The target is a DUF6508 domain-containing protein from Bacillota, possibly just one domain of it: MPYVNYGREAITFEKAVYKFVDEHPEYDMKNYGEILEKVGIEWGINSMESAIVDDLDARTVLALLIGAIRADRFCEGALLGFMKSGAIQRWLVRLKELDL

The starting binder is a nanobody: QVQLVESGGGLVQAGGSLRLSCGASGTTLIVNGFGWYRQASGKQRELVASINSRGSTEYADSVKGRFTISRDNAKNTVYLQMNSLKPEDTAVYYCKAFLLENNNFLEYWGQGTQVTVSS

Modelled complex:
Amino acid sequence: MPYVNYGREAITFEKAVYKFVDEHPEYDMKNYGEILEKVGIEWGINSMESAIVDDLDARTVLALLIGAIRADRFCEGALLGFMKSGAIQRWLVRLKELDL
Amino acid sequence: QVQLVESGGGLVQAGGSLRLSCGASGTTLIVNGFGWYRQASGKQRELVASINSRGSTEYADSVKGRFTISRDNAKNTVYLQMNSLKPEDTAVYYCKAFLLENNNFLEYWGQGTQVTVSS
Repeated sequence: MPYVNYGREAITFEKAVYKFVDEHPEYDMKNYGEILEKVGIEWGINSMESAIVDDLDARTVLALLIGAIRADRFCEGALLGFMKSGAIQRWLVRLKELDL
Repeated sequence: QVQLVESGGGLVQAGGSLRLSCGASGTTLIVNGFGWYRQASGKQRELVASINSRGSTEYADSVKGRFTISRDNAKNTVYLQMNSLKPEDTAVYYCKAFLLENNNFLEYWGQGTQVTVSS
């Protein structure tokens, strides 16, 4: 992940994810909470940071990204926390493995 | 446990104003964030405005410049000032509270209050 300014980088990242999701409604990201629940991931800091993504499909990894972004809307710093812990990078690496 | 009570809805003519309030009870914690959502008959619920713990706000494009969200942390209360109302703003308006509790993200919803804007 390139480092510039986490605040500026986070805004650019959020816009790119939302644009992708808007262009691909087949992933059904309005239901990100249910998608995570089905694989046993709670919407929360510890569960999402500890999630093993090696066997997760693209839809579920996107749900992790959307879950982090949605939480940041109300809890400022949540997305930055997932970035600093390395969770966002792990999720993006997995999406790249899945050709996204 | 956490309960949200909306008030301030009603019938108003186009061009008029209403102010919605939503108080959170059942917690001693300051709510991390609030949102106002609305659902018109036959449509999906949509975000209207949100405010985080630092007071930063977001608005749907359709309400920018007309609606203002604000909060009173001492009262754990969020407000939505709705000016220059249009018939298209007719909907049930829902308050949402967001809390981070024991590292889990939790959302609580109010019962909704009807806003009807007549031409």

The site combines helical target residues, including Trp43's neighbors Ile45 and Asn46, plus Arg70, Ala71, Arg73, Phe74 and Phe82, with loop residues Glu42, Trp43, Gly44, Cys75 and Glu76. The nanobody meets it mainly through CDR2 and CDR3. Numbering runs sequentially along each chain, with no antibody scheme.

All structures and outcomes here are computed, and none has been measured. Each mutant is compared with the parent sequence, the best design up to that point. Mutations are always in the nanobody.

## Mutant 1: Glu58Gln + Phe105Ile

Glu58 in CDR2 forms a salt bridge with target Arg73. Phe105 in CDR3 lies against target Trp43, Gly44, Ile45, Ala71 and Phe82, and hydrogen-bonds backbone to backbone with that tryptophan. The mutant is far less likely to bind, by the model, which cannot place it reliably. Losing the charge, the ring or both could be responsible.

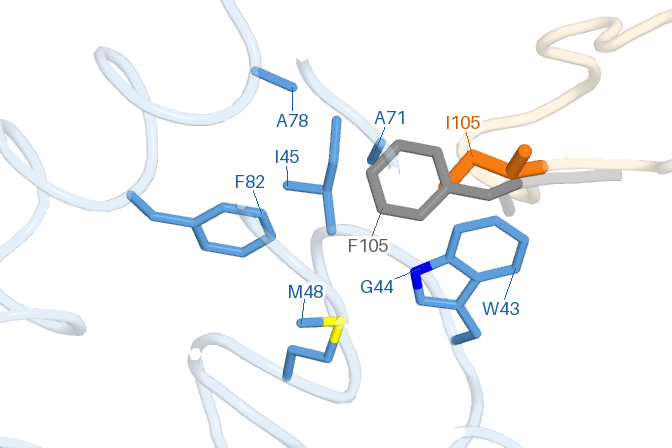
Phe105Ile laid onto the parent's pose near target Trp43, Ile45, Ala71 and Phe82, with the old side chain gray, the new one orange and the target blue. Only one of the repeated predictions is pictured each time, with dashes for its possible hydrogen bonds; some don't hold up in repeat predictions, and the text doesn't count them.

## Mutant 2: Asn103Thr + Phe105Ile

Phe105Ile returns with a change at CDR3's Asn103, which touches target Asn46 and shares a backbone hydrogen bond with target Ile45. This pair is computed to be strongly unfavorable, with no dependable docking. Both new residues branch at the beta carbon, which may disturb the backbone pairing.

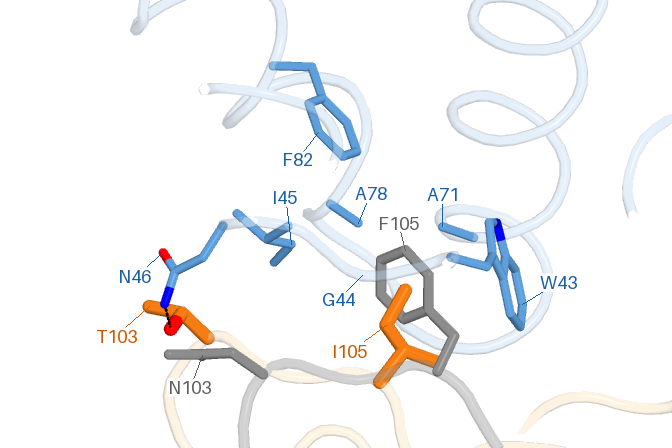
Asn103Thr + Phe105Ile, with target residues including Trp43, Ile45, Asn46 and Phe82.

## Mutant 3: Asn103Ile

Now only Asn103 changes, beside target Ile45 and Asn46. Predicted binding is much weaker, and the complex becomes uncertain. Asparagine tolerates backbone angles that isoleucine resists, so the loop may need its shape as well as its polarity.

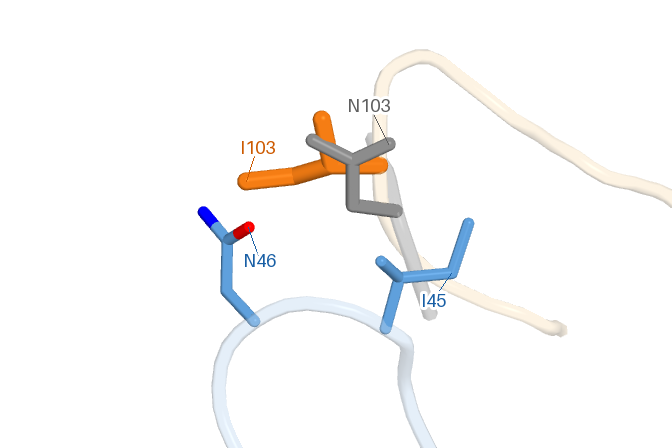
Asn103Ile beside target Ile45 and Asn46.

## Mutant 4: Gly33Arg + Ser50Glu + Asn103Gln

Gly33 in CDR1 grazes target Phe74, Ser50 in CDR2 rests on it, and Asn103 pairs with target Ile45. The combination is computed to be unfavorable.

Gln103 keeps the backbone bond and adds a hydrogen bond to target Asn46. Arg33 reaches target Phe74 and the backbone of target Arg73, whose side chain forms a salt bridge with Glu50. However, Asn52 and Lys96 lose target Phe74, and Arg54 stops resting on target Glu76. The longer side chains may displace better contacts than they make.

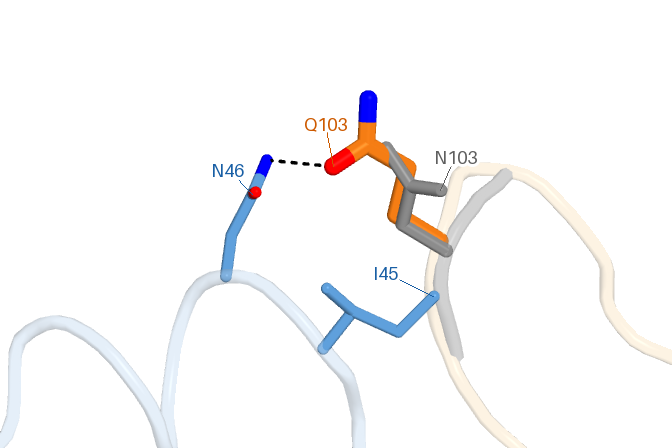
Asn103Gln beside target Ile45 and Asn46.

## Mutant 5: Asn52Ala + Glu58Asp + Asn104Leu

In CDR2, Asn52 touches target Phe74 and hydrogen-bonds to target Glu76, while Glu58 pairs with target Arg73. Asn104 in CDR3 skims target Glu42, Trp43 and Gly44. This mutant is predicted to bind more tightly and becomes the parent sequence.

Ala52 nestles against target Phe74 and Glu76, Leu104 leans on target Glu42, and Asp58 makes no lasting contact. Arg54 loses its salt bridge to target Glu76, but Ser53, Arg54 and Gly55 gain hydrogen bonds with that residue. Alanine may let CDR2 settle closer, although the three mutations share the credit.

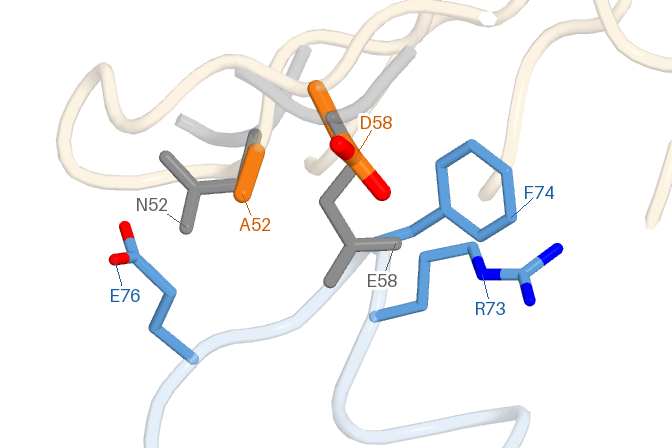
Asn52Ala + Glu58Asp with target Arg73, Phe74 and Glu76.

## Mutant 6: Leu29Ser + Leu106Tyr

Neither Leu29 in CDR1 nor Leu106 in CDR3 has a lasting target contact. The model rates the mutant more likely to bind, so both mutations carry forward. Ser29 stays clear, Tyr106 only brushes target Trp43, and Gly55 and Ser56 lose hydrogen bonds to target Glu76. These contacts do not explain the gain.

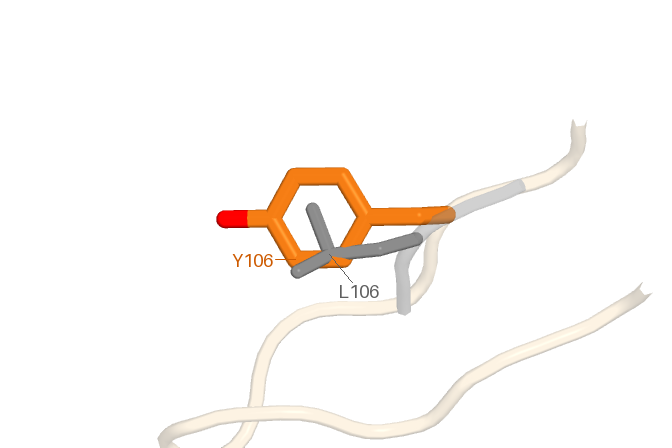
Leu106Tyr, with no target residue close enough to draw.

## Mutant 7: Gly35Leu

Gly35, in CDR1, sits just within reach of target Phe74. With leucine there, predicted binding is weaker. Leu35 does press on that ring, and CDR3 gains contacts with target Ile45 and Cys75. But Ala52 loses target Phe74, and Leu47 and Ser50 lose target Arg73, suggesting that the bulk levers this side of the nanobody away.

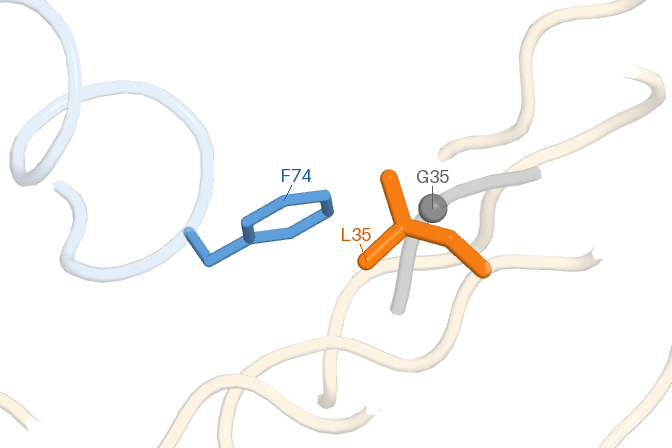
Gly35Leu beside target Phe74.

## Mutant 8: Ser50Glu + Leu104Pro + Phe105Gln

Ser50 touches target Arg73 and Phe74, Leu104 touches target Glu42, and Phe105 sits between target Trp43, Ile45, Ala71 and Phe82. The set is computed to be highly unfavorable, leaving no trustworthy binding mode. Proline could distort CDR3, glutamine suits a greasy pocket poorly, and glutamate may crowd CDR2, but the effects cannot be separated.

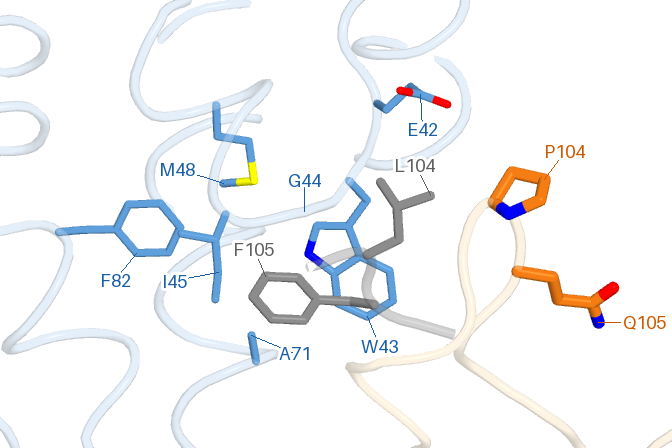
Leu104Pro + Phe105Gln laid onto the parent's pose, near target Glu42, Trp43, Ile45 and Phe82.

## Mutant 9: Phe98Tyr + Tyr106Ile + Glu107Leu

All three positions lie in CDR3. Phe98 contacts target Trp43, Ala71, Phe74 and Cys75, while Glu107 lies against the same tryptophan and Tyr106 brushes it. Binding is predicted to weaken sharply, and the model finds no convincing arrangement. Burying a hydroxyl at position 98 could be costly, though either other mutation might suffice.

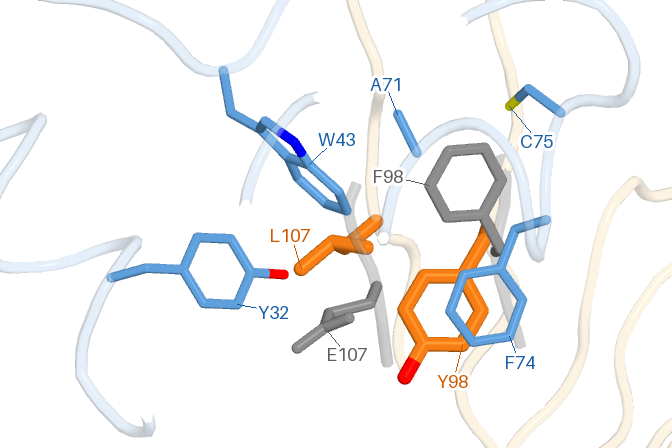
Phe98Tyr + Glu107Leu with target Tyr32, Trp43, Ala71, Phe74 and Cys75.

## Mutant 10: Glu107Leu

This isolates the replacement of Glu107, next to target Trp43. By the model, binding becomes far less likely, again without a reliable placement. Leucine might seem a natural partner for tryptophan, but the position apparently needs glutamate's charge or polarity. This mutation alone could account for the previous result.

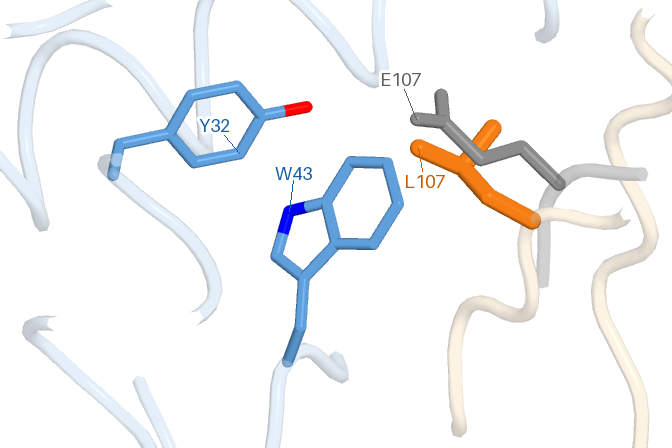
Glu107Leu near target Tyr32 and Trp43.

## Mutant 11: Asn103His + Glu107Phe

Rings replace Asn103, beside target Ile45 and Asn46, and Glu107, beside target Trp43. The pair is computed to be very unfavorable, and its docking is unresolved. Both positions have already proved sensitive on their own, so either could be the cause.

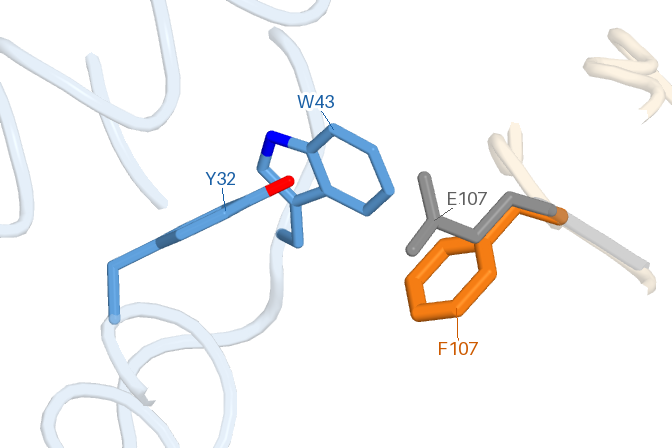
Glu107Phe laid onto the parent's pose, near target Tyr32 and Trp43.

## Mutant 12: Lys96Tyr

Lys96, at the base of CDR3, lies against target Phe74. Tyrosine here is predicted to tighten binding, and this mutant becomes the parent sequence.

Tyr96 keeps that contact and hydrogen-bonds to target Arg70. The same arginine gains a hydrogen bond from framework Tyr37 and a salt bridge with Glu107, while Asp58 pairs with target Arg73. Removing lysine's positive charge probably lets target Arg70 approach, and the ring suits the neighboring phenylalanine.

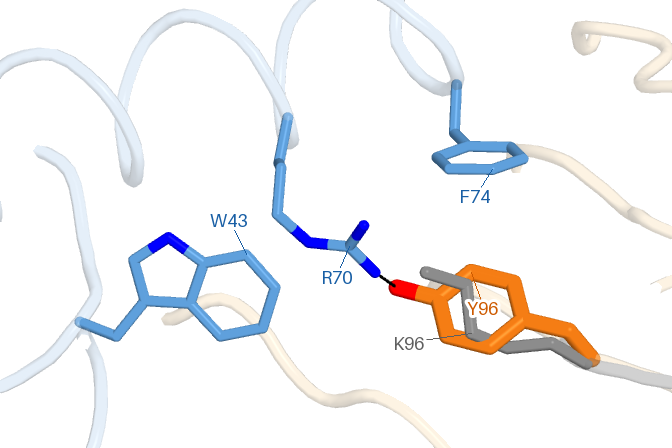
Lys96Tyr with target Trp43, Arg70 and Phe74.

## Mutant 13: Ser50Asn + Ser53Gly + Tyr96Asn

Ser50 touches target Arg73 and Phe74, Ser53 skims target Phe74 and Glu76, and Tyr96 engages target Arg70 and Phe74. The mutant is predicted to bind much more weakly.

Asn50 keeps serine's contacts, but Gly53 and Asn96 only graze target Phe74, and position 96 loses its hydrogen bond. Despite new contacts elsewhere, the Asp58 salt bridge and Arg54's backbone bond to target Glu76 also go. Losing the ring is a plausible cause, though it is not isolated.

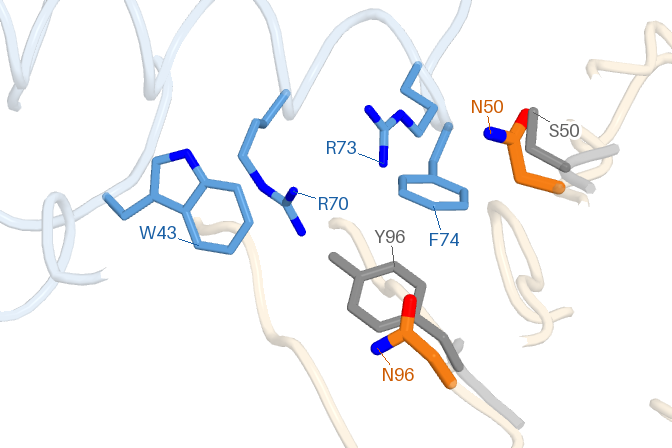
Ser50Asn + Tyr96Asn with target Trp43, Arg70, Arg73 and Phe74.

## Mutant 14: Phe34Tyr

Phe34 in CDR1 has only marginal contact with target Phe74. Predicted binding is essentially unchanged, and the parent sequence stays. Tyr34 is just as peripheral, so its hydroxyl probably has nothing to offer the interface.

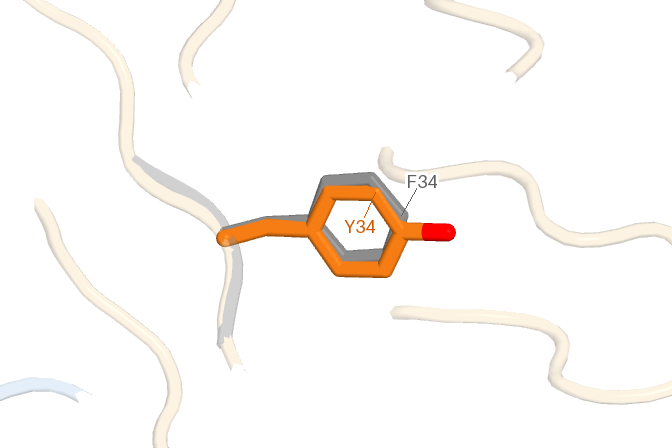
Phe34Tyr, with no target residue near enough to show.

## Mutant 15: Gly33Ile

Gly33 lies at the fringe of target Phe74. Isoleucine is computed to be strongly unfavorable here. It reaches the ring, but Tyr37 loses its bond to target Arg70, and Leu47 and Ser50 lose target Arg73. As with Arg33 and Leu35, the added bulk seems to take space the target needs.

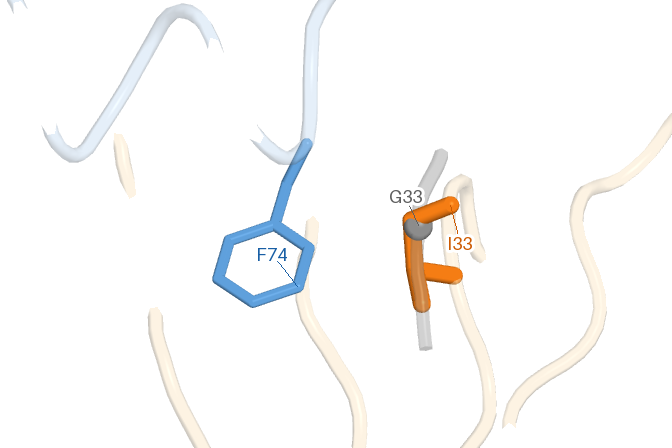
Gly33Ile beside target Phe74.

## Mutant 16: Glu107Tyr

Glu107 now both rests on target Trp43 and forms a salt bridge with target Arg70. The mutant is much less likely to bind, by the model, and has no credible docked structure. Like leucine and phenylalanine, tyrosine lacks the negative charge that seems to suit this spot.

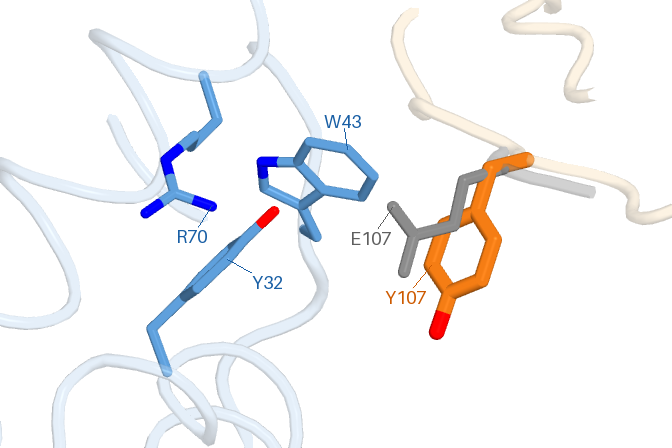
Glu107Tyr with target Tyr32, Trp43 and Arg70.

## What this target wants

The best design is mutant 12, carrying Leu29Ser + Asn52Ala + Glu58Asp + Lys96Tyr + Asn104Leu + Leu106Tyr. It is predicted to bind far more tightly than the start, with a confidently modelled interface.

Its sequence is: QVQLVESGGGLVQAGGSLRLSCGASGTTSIVNGFGWYRQASGKQRELVASIASRGSTDYADSVKGRFTISRDNAKNTVYLQMNSLKPEDTAVYYCYAFLLENNLFYEYWGQGTQVTVSS

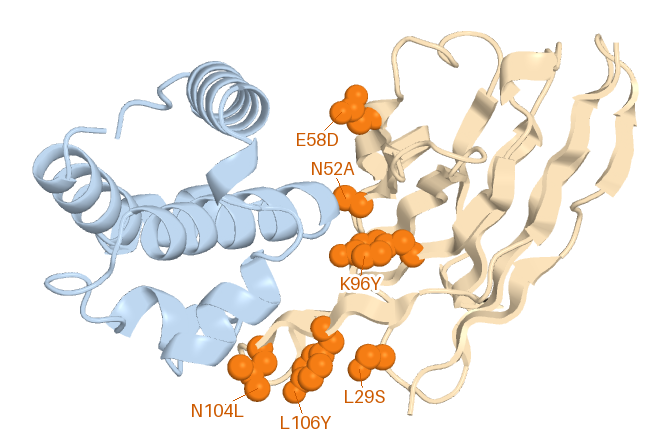
The final complex, with the target pale blue, the nanobody pale orange and side chains that differ from the start as orange spheres.

The predictions favor a CDR3 that covers the hydrophobic patch around target Trp43, Ile45, Ala71, Phe74 and Phe82 with Phe98, Leu100 and Phe105, although none of these three was changed alone. Asn103 and Phe105 pair with the target's backbone, and asparagine is the preferred residue among those tried at 103.

For target Arg70, the model favors tyrosine over lysine at 96 and glutamate at 107, supported by Tyr37. Asp58 complements target Arg73. Small residues at 33, 35, 50 and 52 leave room for target Phe74, with the clearest evidence for the two glycines, while CDR2 holds target Glu76.

The predictions argue against bulk at 33 or 35, beta-branching at 103, and hydrophobic or aromatic replacements for Glu107. A new contact is a poor trade when it pushes the rest of the interface apart.